# Pairing a minibinder with the edge of a universal stress protein

A phenylalanine sits among lysines and arginines on a helix of our target, a nucleotide-binding universal stress protein (UspA family) from Paenibacillus. It neighbours the exposed strand that our 75-residue minibinder addresses.

Target sequence: MMSNKILAVIDSTSLSQQAIEIAFQVAQKKRTALDIVFCEHHHRSIFNFGFTMIASLSYSGYVPIDQYAAEDLLVIQAEDQDKLNQLQRDAVLAGIDASIFRVEGSPSPVIAELTEQYSYKLIVIGDRRVQRNRKRLFKHVRRKMEQSPRCPILIMQ

Starting binder: DLEEKREQVRILEAIFKDLGIDFRAVADPDGITVYLFEGGKPREEIIFSDVESLVEFFSLFNPDVRERYEERRAA

Predicted complex (target, then binder):
């Protein structure tokens, strides 16, 4: 039996907090499962070790996700994992059946692959890279989801 | 039908104006794109396949949306 879920696609920017907030509200109201996908590109972080150390020195050990969203400052991978771990705890406290995935790559191919595997009733996108290519993404996703035409796609700005 | 979709959008824009929400929508053959603004700045862009999906989505947050939409459609 296929069950309709909610998909949230996020990055490390301030858009992720807004997308997560809406995804949680809808998942609670509809009592549905939520897939959260964090799309990242890690290869640069090895070569930017010094910059990563500076960002780490400015980061406290306990930070709500929304506290760092406003500036889109460089976020180290350890901080990203801490935020995702907190997000999982937040989902448990909210009674949401959430699955959180870290995926290396661009959001559009990841969304296309996921929509081939699962039926989603809502896709919420808090990822800055999607803003630049949203028309191509939407055309592709809609073709794949013609059997489930009632899946709105929300893009945080 | 695109003309029917555009009329439904006009109804929705009036409803959201009455609710105090800066809502703009564009209908095309493939669906409806909604833009929500706060303080003159765009906050969300939402793409729906049809008007029913739009009404269902917003009614999750404000049940008056469904009621007002059905009232105006009946008039």
């Amino acid at each position: 039996m296929m069950s309709n879920k909610i998909l949230a696609v996020i990055d490390s920017t301030s858009l992720s907090q807004q997308a997560i907030e809406i995804a949680f509200q809808v998942a609670q109201k509809k009592r549905t499962a939520l897939d959260i996908v964090f799309c990242e590109h890690h290869h640069r972080s090895i070569f930017n070790f010094g910059f990563t150390m500076i960002a780490s020195l400015s980061y406290s050990g306990y930070v709500p996700i929304d506290q760092y969203a406003a500036e889109d400052l460089l976020v180290i991978q350890a901080e990203d994992q801490d935020k995702l771990n907190q997000l999982q705890r937040d989902a448990v406290l909210a009674g949401i059946d959430a699955s959180i995935f870290r995926v290396e790559g661009s959001p559009s191919p990841v969304i296309a692959e996921l929509t081939e595997q699962y039926s989603y009733k809502l896709i919420v996108i808090g990822d800055r890279r999607v803003q630049r290519n949203r028309k191509r993404l939407f055309k592709h996703v809609r073709r794949k989801m013609e059997q489930s035409p009632r899946c709105p796609i929300l893009i945080m700005q | 039908d695109l003309e029917e979709k555009r009329e439904q959008v006009r109804i929705l824009e009036a409803i959201f104006k009455d609710l105090g929400i800066d809502f703009r929508a564009v209908a095309d053959p493939d669906g409806i794109t909604v833009y929500l603004f706060e303080g003159g700045k765009p906050r969300e862009e939402i793409i729906f396949s049809d008007v029913e999906s739009l009404v269902e989505f917003f009614s999750l947050f404000n049940p008056d949306v469904r009621e007002r939409y059905e009232e105006r459609r009946a008039a």

All structures and outcomes here are computed, and none is confirmed by experiment.

That phenylalanine is the target's Phe138. The binder's third strand runs alongside the target's edge strand, making backbone hydrogen bonds to Ile153, Ile155 and Gln157. On one side lie Arg134, Phe138 and Arg142. On the other, the binder's second helix covers the target's Val26, Leu122 and Leu154. Positions above 75 always belong to the target, and lower ones to the binder unless stated. Each variant is made from, and compared with, the incumbent, the best design so far.

## The paired strand and its flanks

The first variant tries P42S/I46Y/E52Y, and predicted binding drops sharply. Ser42 only grazes Gln157, as proline did, Tyr46 keeps isoleucine's contact with Leu154, and Tyr52 now rests on Arg150. Elsewhere, Arg43 loses its backbone bond to Gln157, and Glu56 its salt bridge to the target's Lys30. A bulky ring at 46 may disturb the strand pairing, but no single mutation can be blamed.

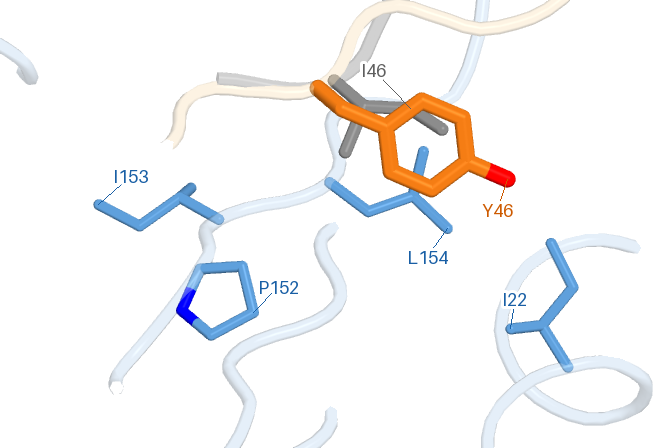
I46Y beside the target's Ile22, Pro152, Ile153 and Leu154, with the old side chain gray, the new one orange and target residues blue. Each close-up shows one of several predicted models, with close polar atoms joined by dashes; the text follows the consensus of the predictions, so the two can differ.

With R43K, the binder is predicted to hold about as tightly as the incumbent, which stays. Lysine preserves arginine's positive charge, much of its length and the backbone bond to Gln157. Leu60 loses a backbone hydrogen bond to the target's Lys29, at no evident cost.

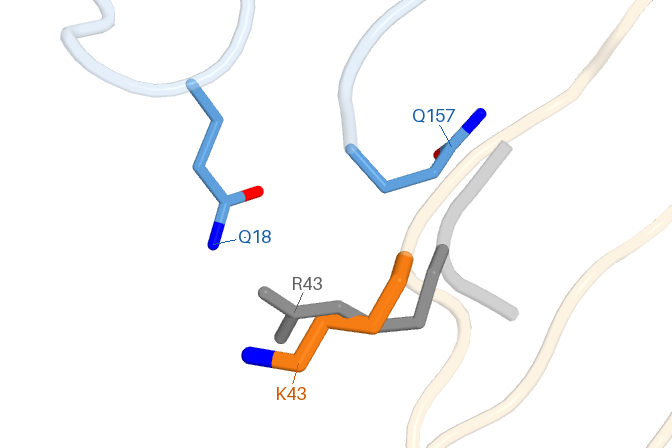
R43K near the target's Gln18 and Gln157.

Carrying R43A, the binder is expected to attach less firmly. The backbone bond to Gln157 survives, and Pro42 even gains contact with that residue, so the contacts do not explain the decline. Comparison with lysine suggests that length or charge matters at 43.

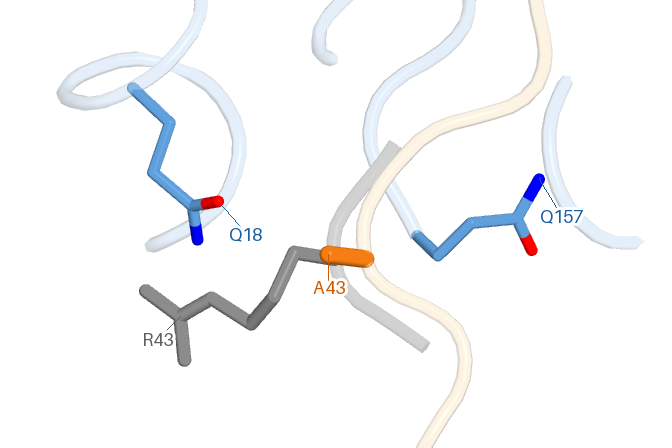
R43A near the target's Gln18 and Gln157.

Given D50S/E52Q, the binder is predicted to bind much worse. Asp50 forms a salt bridge with Arg150 that neutral serine cannot replace, while position 52 only brushes that arginine either way. Glu56 also loses its bridge to the target's Lys30. Removing two negative charges beside a basic surface is a plausible cause.

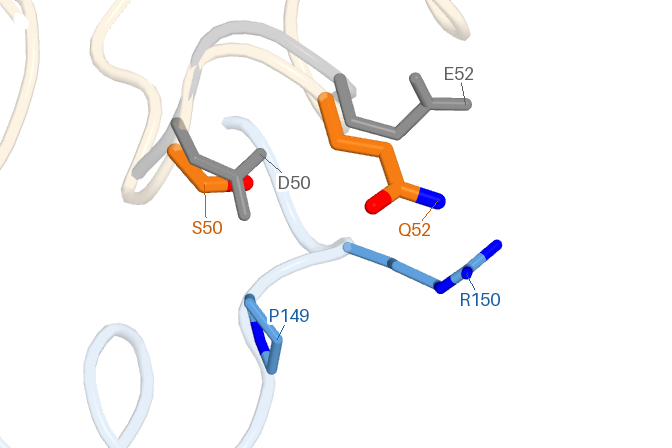
D50S/E52Q beside the target's Pro149 and Arg150.

Once I46E/I47A/S49W is made, the predicted interaction is severely undermined, and no reliable binding arrangement emerges. In the incumbent, Ile46 lies against Leu154, Ile47 against Phe138, and Ser49 hydrogen-bonds to the backbone of Pro149. The variant puts charge on a nonpolar patch, shortens a hydrophobic contact and adds bulk to a loop. Any of these could be responsible.

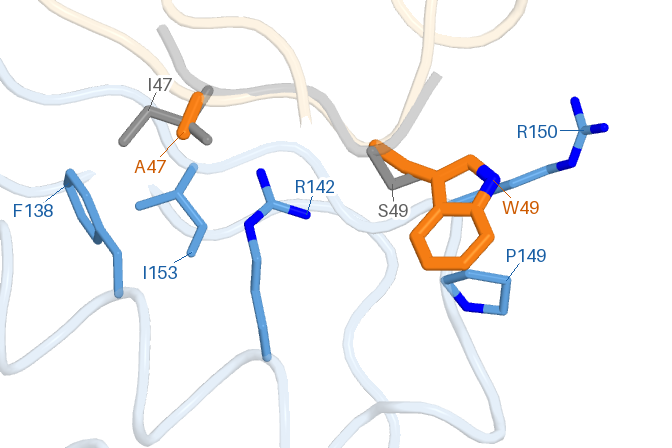
I47A/S49W, overlaid on the earlier design's pose, with the target's Phe138, Arg142, Pro149, Arg150 and Ile153.

## The aromatic contacts

Modelling places F57M far below the incumbent. From the second helix, Phe57 reaches both Leu122 and Leu154, whereas methionine reaches only Leu122. Both side chains are hydrophobic, so the broad, rigid ring probably fills this space better than a flexible chain.

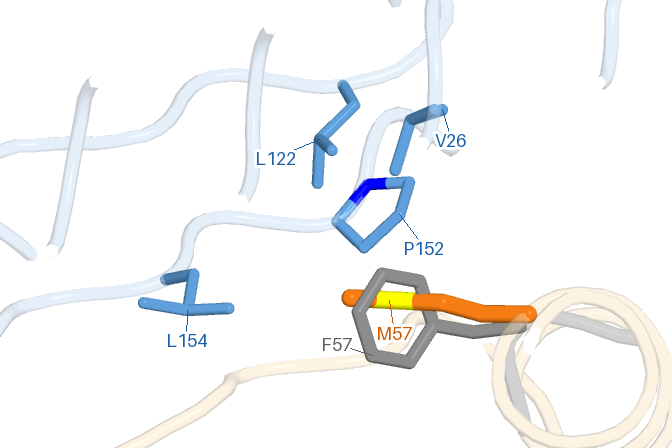
F57M among the target's Val26, Leu122, Pro152 and Leu154.

The next variant tries F48M, and predicted binding falls steeply. Phe48, at the end of the third strand, rests on Pro152 and hydrogen-bonds through backbone to Arg142. With methionine, the binder cannot be placed with confidence. Aromatic rings stack well on proline, which may be what is missing. The starting design remains the incumbent.

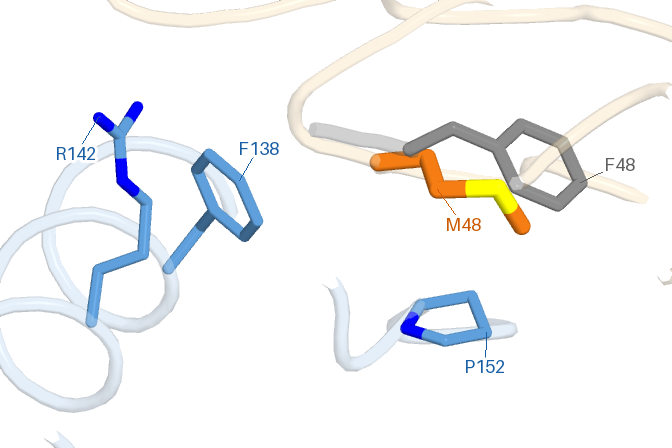
F48M with the target's Phe138, Arg142 and Pro152.

## Along the strand, from Phe138 to Gln157

With I47L, the binder is predicted to bind more tightly, and this variant becomes the incumbent. Leucine keeps the Phe138 contact and the backbone bond to Ile153, gives up a hydrogen bond to Arg142, and adds packing against Arg134 and Lys135. Asp30 also settles against Lys139. Leucine branches one carbon farther out than isoleucine, which probably helps it reach the hydrocarbon stems of the basic residues.

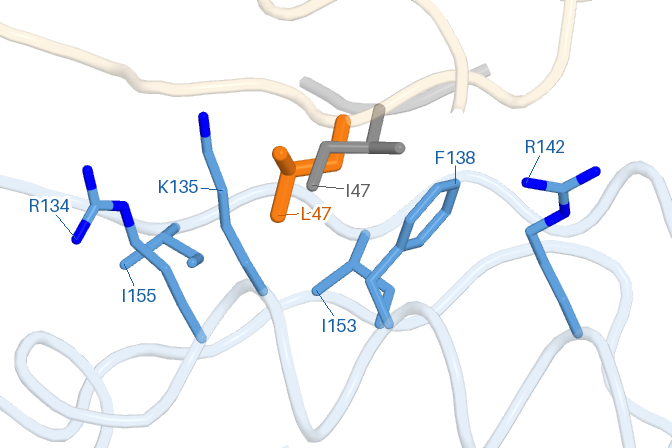
I47L with the target's Arg134, Lys135, Phe138, Arg142, Ile153 and Ile155.

Carrying L47I/S49A/L60V, the binder is expected to attach far less firmly. Isoleucine retains Phe138 but lets go of Arg134 and Lys135. Ala49 trades serine's hydrogen bond for packing on Pro149, and Val60 touches the target's Lys29 and Lys30 without leucine's backbone bond to the former. Asp30 loses its salt bridge to Lys139, and Phe57 leaves Leu154. Reversing I47L probably accounts for part of the loss.

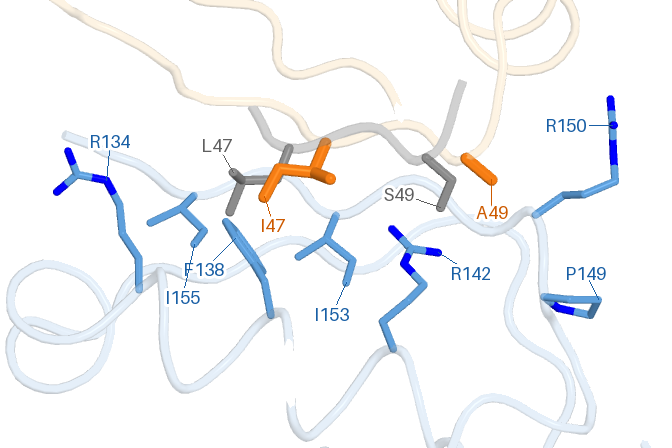
L47I/S49A with the target's Arg134, Phe138, Arg142, Pro149 and Arg150.

Given R43I, the binder is expected to bind much worse. The backbone bond to Gln157 again persists. Farther away, Leu47 gains Met145 and Ser49 packs against Pro149, while Asp30 loses its hold on Lys139 and Arg142, suggesting that the binder shifts. As with alanine, a nonpolar side chain seems a poor substitute for a long, charged one.

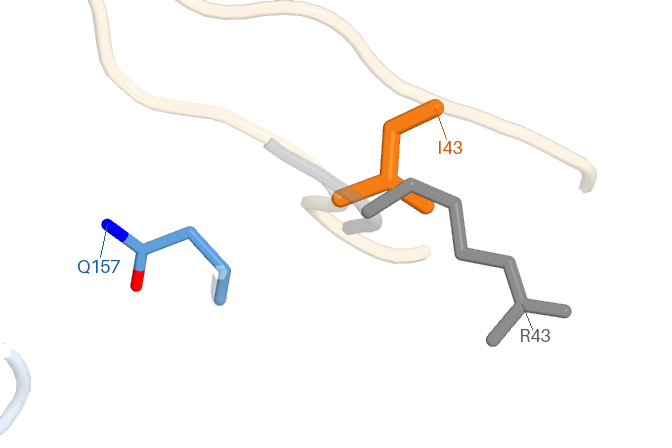
R43I beside the target's Gln157.

Once E44I/L47V is made, the predicted interaction is strengthened, giving a new incumbent. Glu44 touches only Met156, but Ile44 covers Leu154 as well, bringing a strand-favoring hydrophobic residue to a nonpolar patch. Val47 keeps Phe138 and loses Arg134 and Lys135. Asp30 parts from Lys139, and Glu45 packs less against Arg134. The added contact points to Ile44 as the helpful mutation, although the pair does not isolate it.

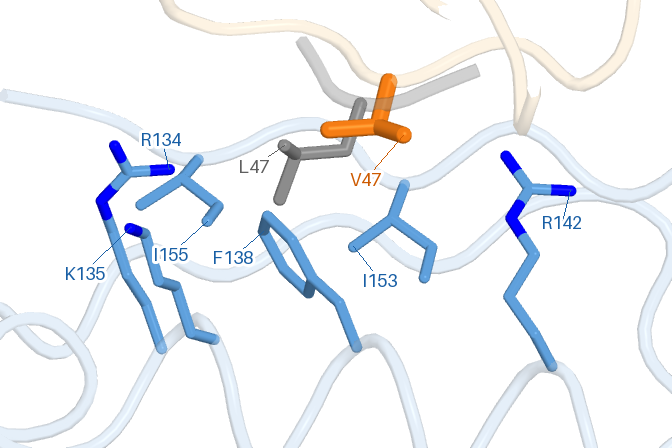
L47V with the target's Arg134, Lys135, Phe138, Arg142, Ile153 and Ile155.

Modelling places I46D/D50S/E56N far below the incumbent, with no dependable docked arrangement. The variant replaces Ile46's nonpolar contact on Leu154 with a charge, removes the Asp50 bridge to Arg150, and neutralizes Glu56, which only skims that arginine. Both variants with an acid at 46 lose their placement, consistent with the cost of burying charge, though each carries other mutations.

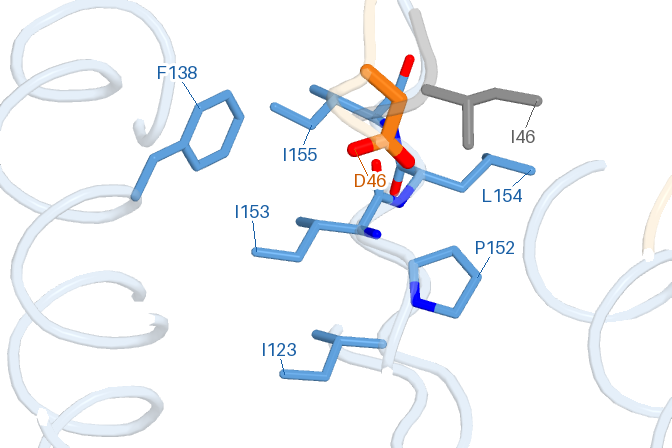
I46D, overlaid on the earlier design's pose, with the target's Phe138, Pro152, Ile153, Leu154 and Ile155.

## The basic face and the ends of the strand

The next variant tries G31M/V47L/S49A, and predicted binding rises, so all three mutations carry forward. Gly31, on the second strand, makes no lasting contact, whereas methionine stretches across Lys135, Phe138 and Lys139. Leu47 regains Arg134, and Ala49 nestles against Arg142 and Arg150, which serine only grazes. Asp30 recovers its bridge to Lys139 and Glu45 its packing on Arg134, though Asp50 packs less on Arg150. Fuller nonpolar coverage around Phe138 is a reasonable explanation for the joint gain.

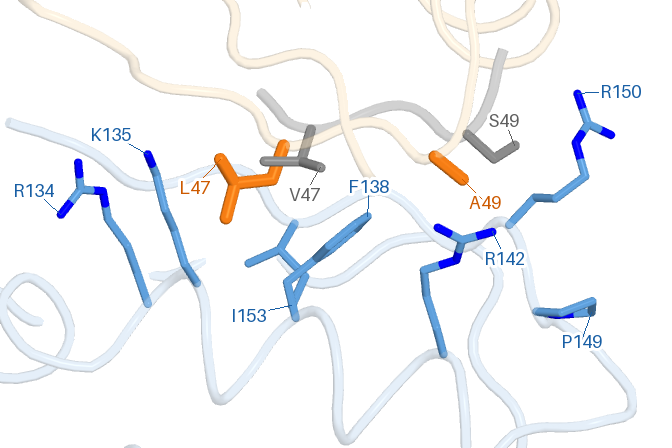
V47L/S49A with the target's Arg134, Lys135, Phe138, Arg142, Pro149 and Arg150.

With R43L/E45R/S53K, the binder is predicted to bind far more loosely. Glu45 forms a salt bridge with Arg134, and Arg45 instead sets positive charge against positive charge. Leu43 keeps the backbone bond but is another nonpolar replacement there, and Lys53 loses serine's faint contact with Arg150. Asp30 and Met31 shift toward Gln147 and Pro149. Repulsion probably contributes, but cannot be separated from the change at 43.

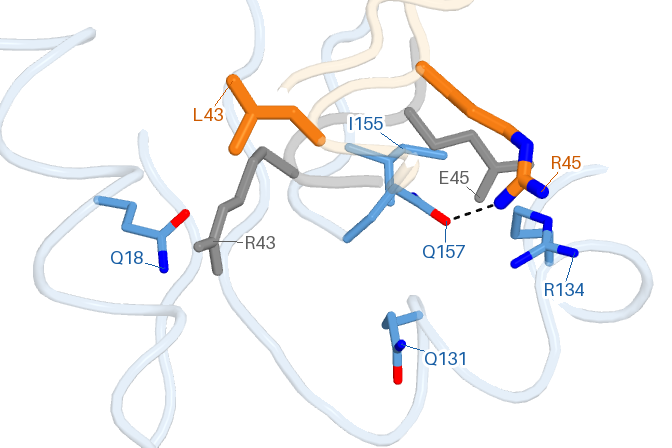
R43L/E45R with the target's Gln18, Gln131, Arg134, Ile155 and Gln157.

Carrying D30E/I44A, the binder is expected to attach with about equal firmness, and the incumbent stays. Glu30 preserves the bridge to Lys139 and the backbone bond to Arg142, and adds packing on Lys139. Ala44 largely gives up isoleucine's contacts with the target's Ile22, Leu154 and Met156, while Pro42 gains Gln157 and Glu45 bonds to Gln131. Either gains offset losses, or bulk at 44 matters less than its contacts suggest.

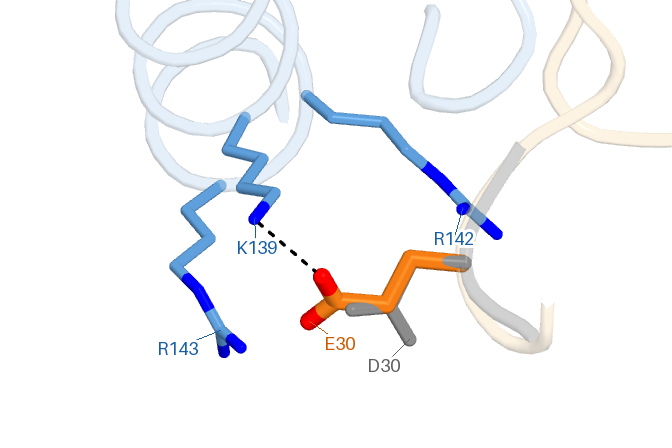
D30E with the target's Lys139, Arg142 and Arg143.

Given L47E/A49P/E56V, the binder is predicted to bind worse. Glu47 still meets Phe138 and pairs with Ile153, but loses Arg134 despite their opposite charges. Pro49 trades Arg142 for Cys151 and Pro152 while keeping Arg150, and position 56 stays marginal. Asp30 loses its bonds to Lys139 and Arg142, and Met31 leaves Lys135. A carboxylate may suit the Phe138 ring poorly, though it is not tested alone.

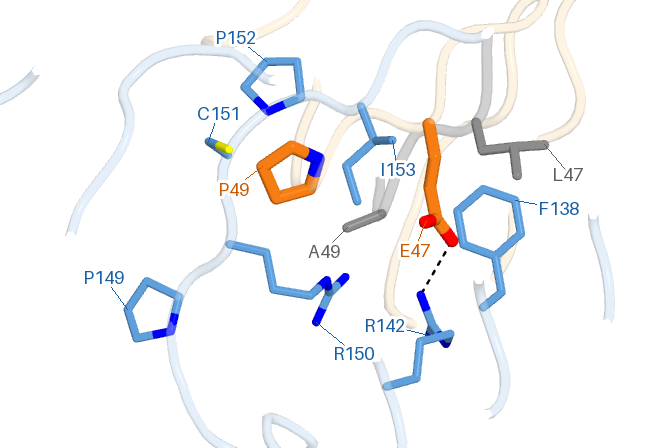
L47E/A49P with the target's Phe138, Arg142, Arg150, Cys151 and Pro152.

Once D1G/R43K is made, the predicted interaction is essentially preserved, and neither mutation is kept. The N-terminal residue has no stable target contact in either form. Lys43 maintains the backbone bond to Gln157 and again appears an adequate stand-in for arginine.

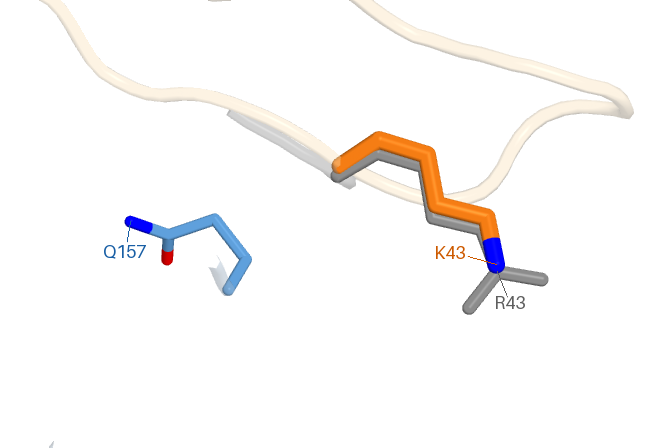
R43K beside the target's Gln157.

Modelling places L47V below the incumbent. Valine keeps Phe138 and the backbone bond to Ile153, but exchanges Arg134 for Met145, and Ala49 loses Arg142. This single mutation supports the value of leucine's reach. It also suggests that E44I/L47V gained in spite of its valine, although the surrounding residues differ.

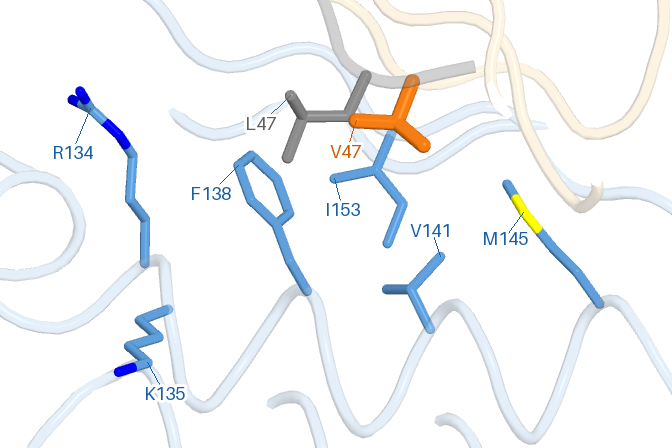
L47V with the target's Arg134, Lys135, Phe138, Val141, Met145 and Ile153.

## What the target asks of a binder

The best design overall carries G31M/E44I/I47L/S49A relative to the start. It is predicted to bind far better, through a confidently modelled interface.

Final binder: DLEEKREQVRILEAIFKDLGIDFRAVADPDMITVYLFEGGKPRIEILFADVESLVEFFSLFNPDVRERYEERRAA

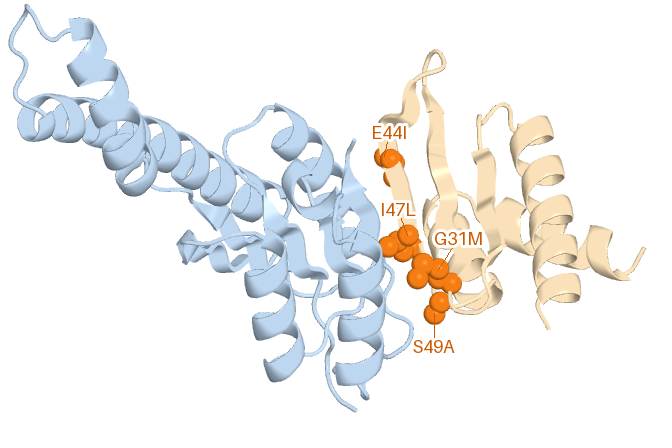
The final complex, with the target pale blue, the binder pale orange and side chains that differ from the start as orange spheres.

The predictions favor a binder strand whose positions 43, 45 and 47 pair through backbone with the target's Gln157, Ile155 and Ile153. At 47, leucine is preferred over isoleucine or valine, spanning Phe138 and Arg134. Phenylalanine is preferred over methionine at 48, against Pro152, and at 57, against Leu122. Position 43 does best with arginine or lysine, even though its visible contact is through backbone.

Other preferences rest on combined mutations and are less certain. Met31 covers Phe138 and its neighbouring lysines, Ala49 fits against Arg142 and Arg150, and Ile46 and Ile44 cover Leu154, although alanine at 44 is tolerated alongside Glu30. Acids at 30, 45 and 50 answer Lys139, Arg134 and Arg150. Leu60 and Phe61 rest on the target's Val26 and Lys29, with the phenylalanine untested.

The predictions argue against nonpolar residues at 43 and against replacing the rings at 48 and 57 with methionine. More tentatively, they discourage acids at 46 or 47, a positive charge facing Arg134, and loss of the acid facing Arg150.